# Reading a minibinder's interface with a PilZ domain

The starting design was a helical minibinder of 66 residues, set against a PilZ domain-containing protein.

Target sequence: MHIGQDTQQRDDRRAHRKSVESTEPVINVITGLSMGHIGNMSRTGVMLIGATRPDSNAIYQIILPLPLKNGTTLNIEVGVQEQWHDQAASTDQYWVGYRIVAISDEDHARLQNWLELPE

Starting binder: QEHLSEEEREILIDIAIEILEEVAKKQGGKEAEIIRRLIEALREDRNVNVISVIEPAEWWAKRFSQ

Structure prediction before any mutation:
């Protein structure tokens, strides 16, 4: 048993956030337009970075491009709801926090597996 | 966005849910599953931008009418 290694269970009430370096666009399913790119993700949320200001508390249907180490992308479809947004003072860039409110069982399992992969 | 009473908001959300339920009844697969999850979320939490619910409901209805 390795002490303090990846088998260690931490307080699960605090969602683990995985940083994403890819700038592949997150696509709004309804409009076909980009909503930015992923900054980080957890089991229950995603932070997007981009030029688009969301409407407060709005629900969006989006395709999240989860990068894999082999250079391909694992696309999942989710419904999300805006929780917060912030604008950088010196740019027109927005950071937007979304809660995942709808996801299929298949894509939920794929997201869980993806989150377990090494960064 | 106009100010809506809580009753008006609930009526509009319920209309969107009815549309989504009809779509989900006719469809299978991943999209229908996502629609059912969205319906559940809307029933649990009504603090939502109403236009952002109605527009997707109409879009889903059109997409699956064919």
């Amino acid at each position: 048993m390795h002490i303090g290694q990846d088998t260690q269970q931490r307080d699960d009430r605090r969602a683990h956030r995985k940083s994403v370096e890819s700038t592949e666009p997150v696509i709004n399913v309804i409009t076909g337009l980009s909503m930015g790119h992923i900054g980080n993700m957890s089991r229950t949320g995603v932070m997007l970075i981009g030029a688009t200001r969301p409407d407060s508390n709005a629900i969006y249907q989006i395709i999240l491009p989860l990068p894999l180490k082999n250079g391909t992308t694992l696309n999942i479809e989710v419904g999300v709801q805006e929780q917060w947004h912030d604008q950088a003072a010196s740019t027109d860039q927005y950071w937007v926090g979304y809660r995942i409110v709808a996801i299929s069982d298949e894509d939920h399992a794929r997201l869980q597996n993806w989150l377990e992969l090494p960064e | 966005q106009e100010h809506l009473s809580e009753e008006e908001r609930e009526i509009l959300i319920d209309i969107a849910i009815e549309i989504l339920e009809e779509v989900a009844k006719k469809q299978g697969g991943k999209e229908a599953e996502i629609i059912r999850r969205l319906i559940e979320a809307l029933r649990e939490d009504r603090n939502v931008n109403v236009i952002s619910v109605i527009e997707p409901a109409e879009w889903w209805a059109k997409r699956f009418s064919q």

Every structure and binding outcome here was computed, with no affinity measurement behind it.

The binder's second helix lay along target Ala102 to Asp107, where binder Lys30 and Arg37 formed salt bridges with target Asp107 and Asp105, respectively. The following loop made backbone hydrogen bonds to target Gln81 and Asn57, and the third helix reached target Val29, Ile30 and Gln61. All three segments met at target Ile59. Each candidate was made by mutating the current lead, the best binder so far, and compared with it.

## The second helix and adjoining loop

With Glu31Gln and Glu33Met, predicted binding fell sharply. Glu31 had no steady contact, but Glu33 had rested against target Ser104 and Asp105, hydrogen-bonding to the latter's backbone. The candidate could not be placed reliably, leaving the cause unresolved.

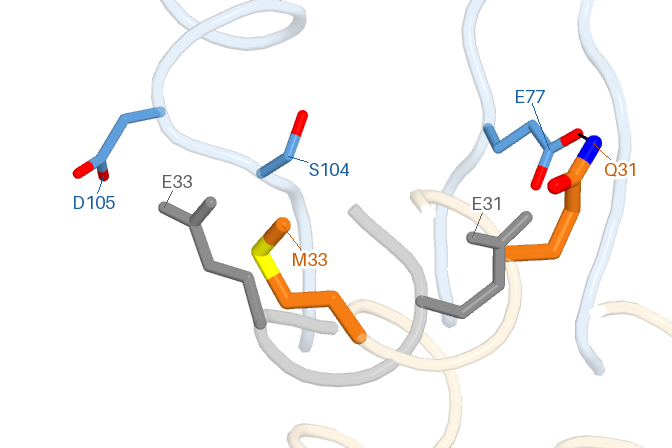
Glu31Gln and Glu33Met near target Glu77, Ser104 and Asp105, with old side chains gray, new ones orange and target residues blue. The close-ups each come from a single predicted structure, whose polar contacts are dashed; the text counts only contacts that most of the models share.

The sequence containing Arg37Asn and Ala41Leu was predicted to bind far more loosely. Asn37 traded the salt bridge to target Asp105 for a hydrogen bond to target Ile103's backbone. Leu41 reached target Ile59 and Val101, while binder Leu38 and Ser52 lost that isoleucine. Lost charge pairing or crowding could each have contributed.

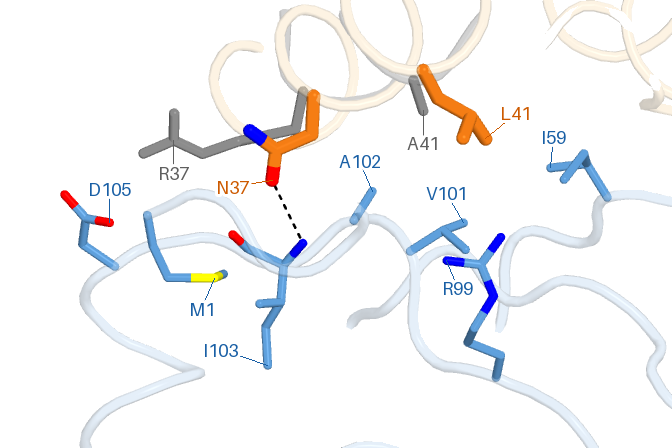
Arg37Asn and Ala41Leu near target Ile59, Val101, Ile103 and Asp105.

The Glu33Lys and Val48Lys variant was dropped, with much worse modelled binding. It reversed a charge beside target Asp105 and put a charge where loop residue Val48 had met hydrophobic target Ile59. No dependable complex emerged.

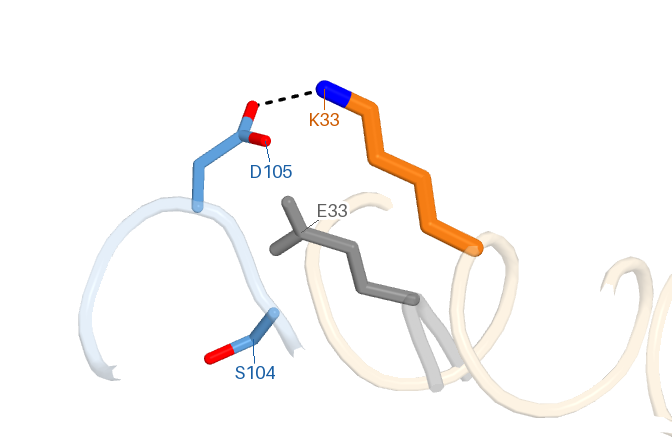
Glu33Lys beside target Ser104 and Asp105.

I'd call Leu38Gln a heavy loser for predicted binding. Leucine had leaned on target Ile59, and with glutamine the binder's placement became uncertain. A polar amide probably suited this greasy spot poorly.

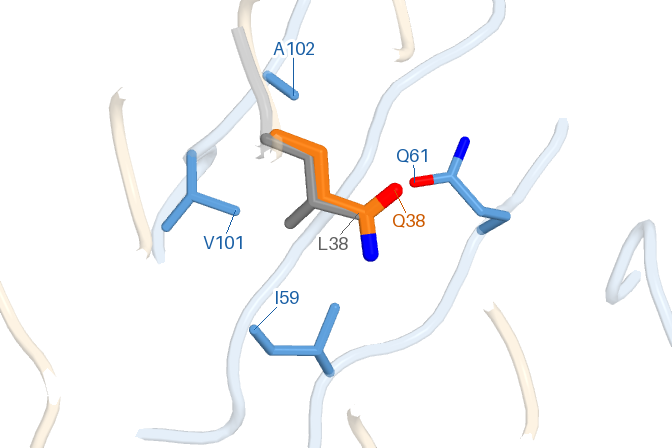
Leu38Gln, overlaid on the earlier pose, near target Ile59, Val101 and Ala102.

## Both helices and the loop between them

With Ala41Asn and Trp59Phe, predicted binding went up. In the second helix, Asn41 settled against target Val101, which alanine had only grazed. In the third, the smaller Phe59 kept target Ile30 but left Val29, while neighbouring binder Trp60 gained a hydrogen bond to target Gln61. Neither mutation could be credited alone, and both entered the current lead.

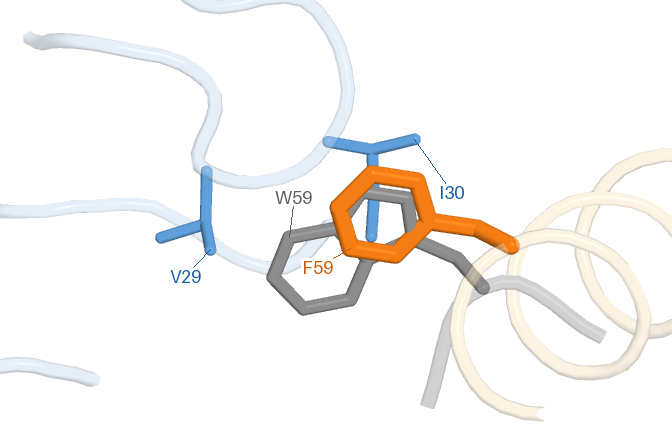
Trp59Phe beside target Val29 and Ile30.

The sequence containing Glu33Lys bound more loosely in the prediction. Lysine gained a salt bridge with target Glu106 but lost the hydrogen bond to target Asp105's backbone. That bond may have mattered more than matching the acidic surface with a positive charge.

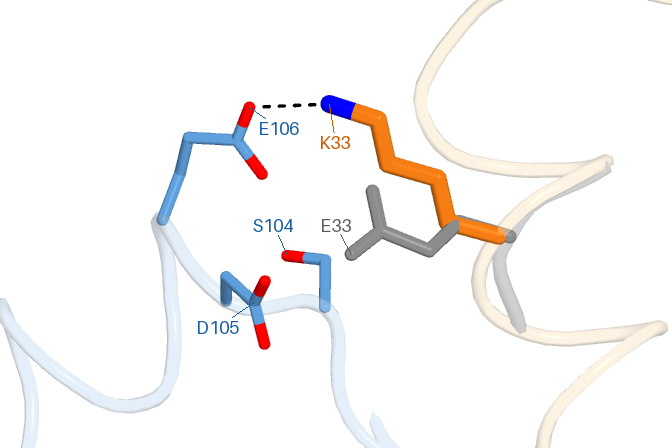
Glu33Lys near target Ser104, Asp105 and Glu106.

The Val48Ile variant was discarded, its computed binding far worse. Valine had sat against target Ile59, whereas isoleucine only brushed target Asn57, Ile59 and Gln81. Binder Trp60 also lost its hydrogen bond. The loop seemingly could not seat even one more carbon.

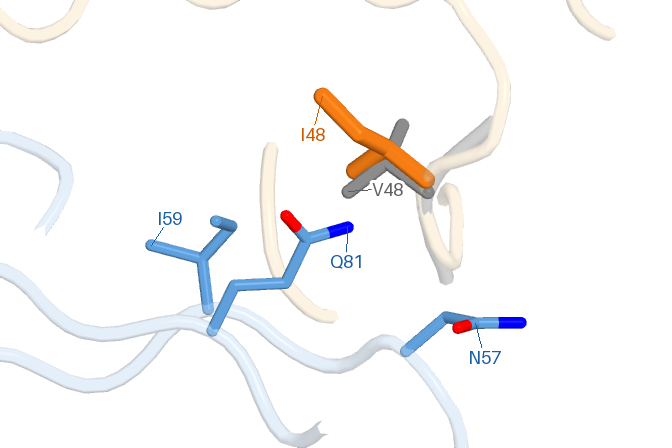
Val48Ile among target Asn57, Ile59 and Gln81.

I'd count Asp45Asn with Phe59Lys a loser for predicted binding. In the loop, Asp45's salt bridge with target Arg99 gave way to a hydrogen bond with target Gln81. Lys59 scarcely reached target Ile30, which the aromatic ring had covered. Either loss could have been responsible.

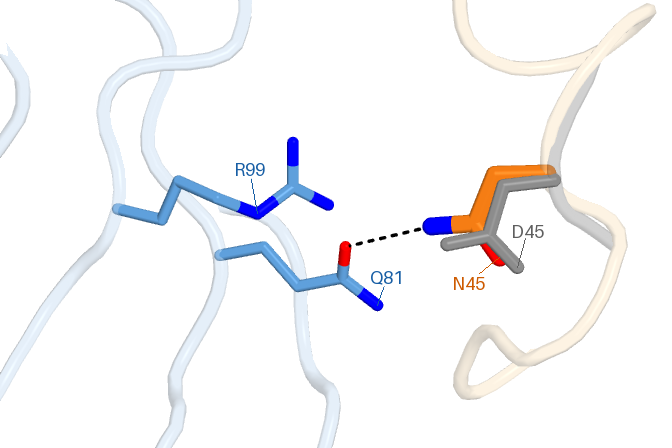
Asp45Asn beside target Gln81 and Arg99.

With Glu31Asp, modelled binding went down. Both acids sat near the like charge of target Glu77, and binder Glu33 even gained contact with target Asp105. The contacts did not explain the decline.

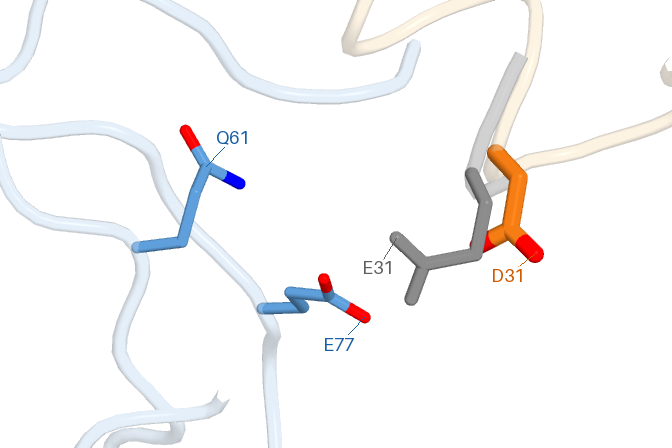
Glu31Asp near target Gln61 and Glu77.

The sequence containing Arg37Trp was predicted to hold the target far more loosely. Tryptophan still touched target Ala102 but could not replace the salt bridge to target Asp105. Both candidates lacking Arg37 had now fared badly, suggesting that its charge mattered.

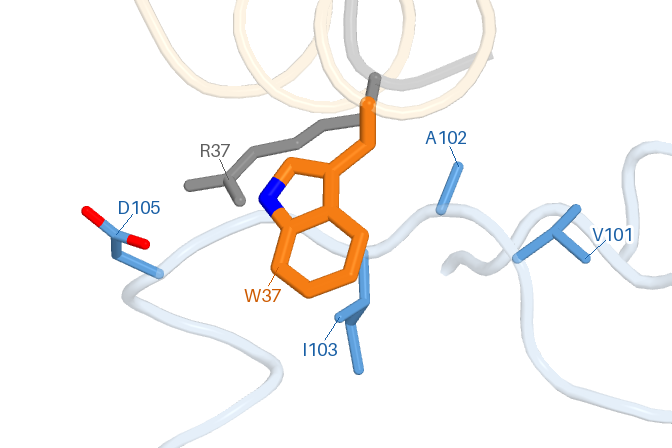
Arg37Trp beside target Ala102 and Asp105.

The Val53Asp variant was dropped, with far weaker predicted binding and no trustworthy placement. This third-helix valine had only skimmed target Ile59. Even so, aspartate would probably pay dearly to shed water beside that hydrophobic side chain.

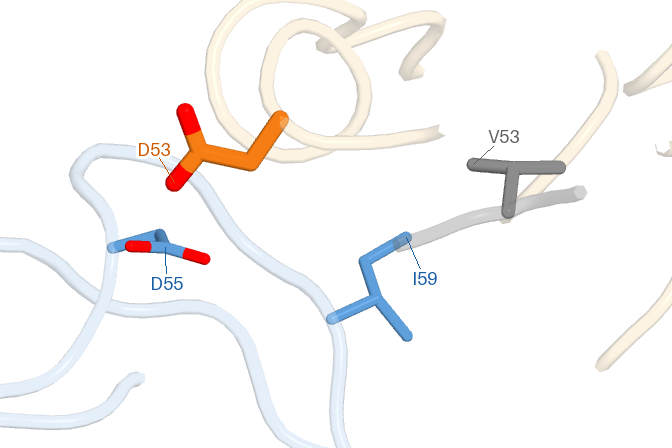
Val53Asp, overlaid on the earlier pose, near target Asp55 and Ile59.

I'd call Glu33Asp with Phe59Tyr a loss for computed binding. Asp33 preserved glutamate's contacts, Tyr59 touched target Val29 as well as Ile30, and binder Lys30 gained a salt bridge with target Glu106. These added contacts left the result unexplained.

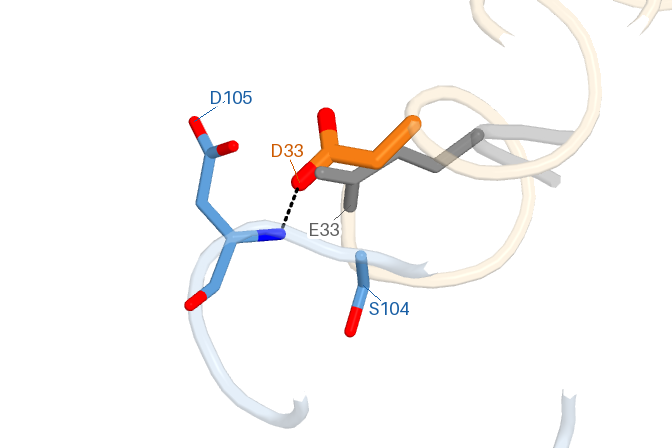
Glu33Asp beside target Ser104 and Asp105.

With Asn49Glu and Phe59Trp, predicted binding dropped steeply. Loop residue Asn49 had lain against target Ala58 and paired backbones with target Asn57. No reliable structure resulted. Since the starting design had accommodated Trp59, the new charge was the likelier cause, though it was never tested alone.

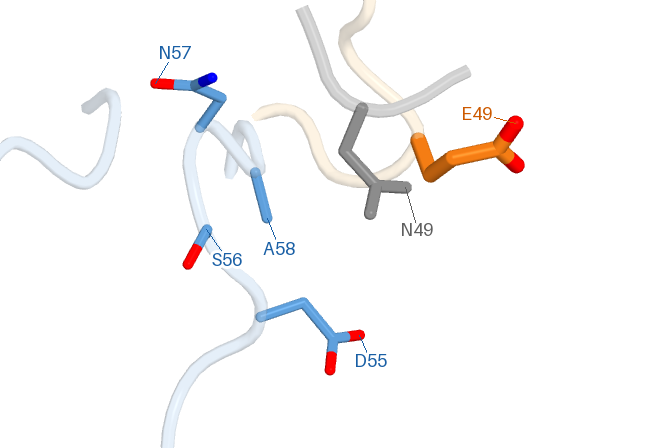
Asn49Glu, overlaid on the earlier pose, near target Asp55, Asn57 and Ala58.

The sequence containing Asn47Val bound with about the same predicted tightness and was not adopted. Its hydrogen bond to target Gln81 survived, presumably because it used the binder's backbone, which valine supplied equally well. Binder Trp60's hydrogen bond vanished here too, so that bond alone was unlikely to explain other declines.

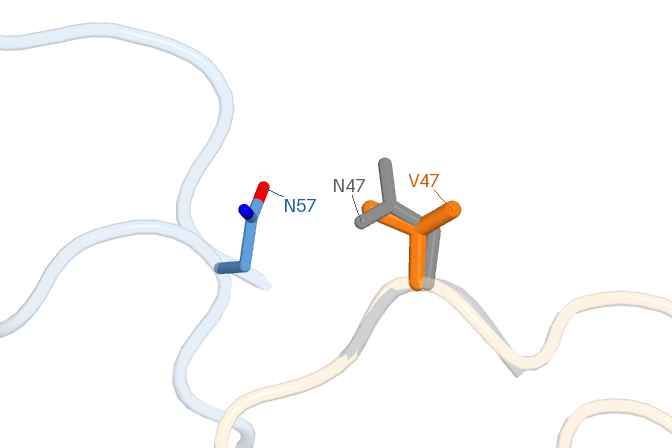
Asn47Val near target Asn57.

The Asp45Glu and Phe59Trp variant was set aside for worse modelled binding. Trp59 kept contact with target Ile30, but Glu45 lost the salt bridge to target Arg99 despite retaining its charge. That pairing apparently depended on side-chain length, although either mutation might have lowered the result.

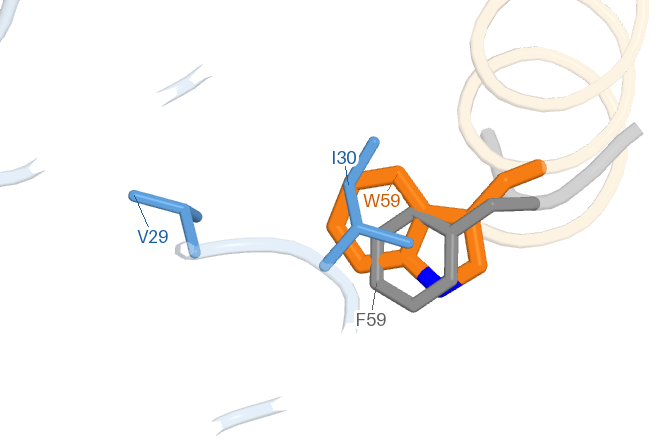
Phe59Trp beside target Val29 and Ile30.

## Along the target's strands

I'd judge Asn41Leu a large loss for predicted binding. Leucine kept target Val101 and added Ile59, but binder Ser52 lost its packing there and binder Asn47's backbone bond moved from target Gln81 to Asn57. The earlier Leu41 candidate had lost the same contacts, suggesting that leucine pushed its neighbours out of place.

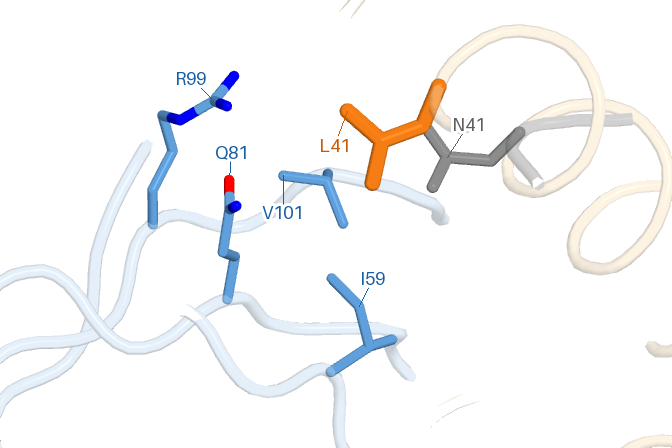
Asn41Leu among target Ile59, Gln81, Arg99 and Val101.

With Pro56His, computed binding rose, and the mutation joined the current lead. Proline, in the third helix, had hardly reached target Ile30 and Gln61. Histidine nestled against target Ile30, Ile59 and Tyr60 and hydrogen-bonded to target Gln61's backbone, while binder Leu38 and Val53 closed onto target Ile59. Its ring probably filled unused space, and removing proline may also have favored the helix.

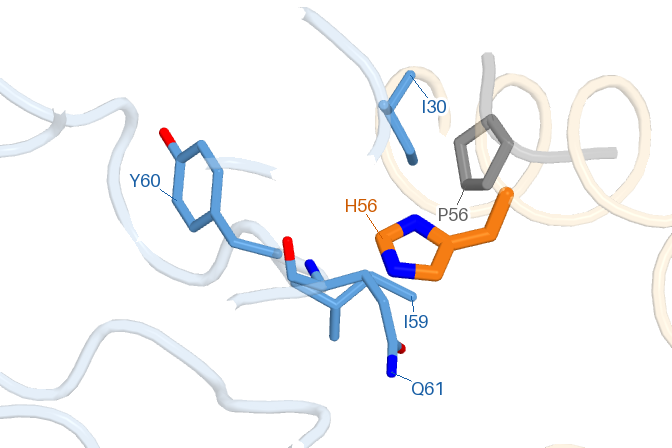
Pro56His among target Ile30, Ile59, Tyr60 and Gln61.

The sequence containing Ile34Leu was predicted to bind about as tightly, so the current lead stood. In the second helix, leucine retained target Glu77 and Ile103 and added Ala102, while binder Lys30 lost its salt bridge with target Glu106. Either hydrophobic shape seemed acceptable.

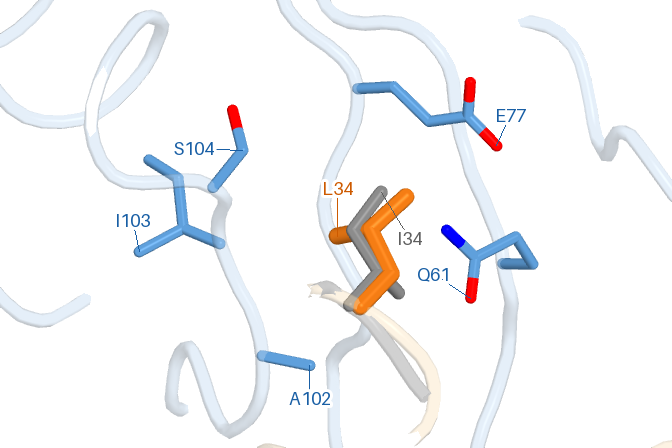
Ile34Leu near target Glu77, Ala102 and Ile103.

## The whole interface

The best design carried Ala41Asn, Pro56His and Trp59Phe, and was predicted to bind far better than the start, with a confidently modelled interface.

Final binder: QEHLSEEEREILIDIAIEILEEVAKKQGGKEAEIIRRLIENLREDRNVNVISVIEHAEFWAKRFSQ

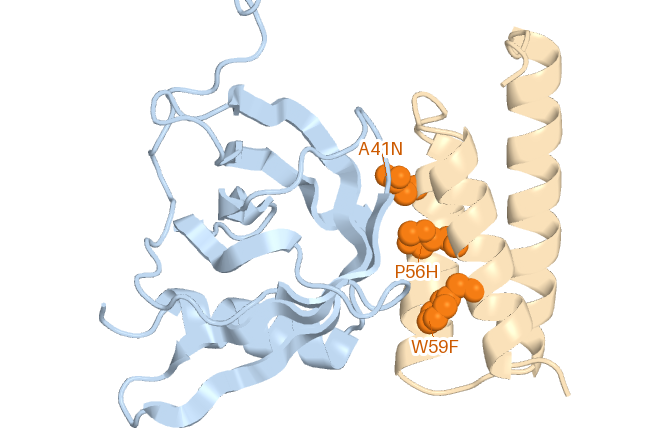
The final complex, with the target pale blue, the binder pale orange and the mutated side chains as orange spheres.

The predictions favored a closely fitted centre around target Ile59, with hydrophobic binder Leu38 and Val53, small, hydrogen-bonding Ser52, and a His56 ring that offered both packing and a polar partner. Binder Phe59 covered target Val29 and Ile30, while Asn41 touched target Val101 and hydrogen-bonded to target Arg99.

Around that centre, they favored specific polar pairings: binder Arg37 with target Asp105, binder Asp45 with target Arg99, and binder Glu33 with target Asp105's backbone. Binder Lys30, never mutated, paired with target Glu106 and Asp107. Binder positions 34 and 47 tolerated the substitutions tried.

In the binder, the predictions argued against glutamine at 38, aspartate at 31 or 53, leucine at 41, isoleucine at 48, lysine at 33 and the loss of Arg37. They rewarded new contacts chiefly when the existing fit and pairings survived.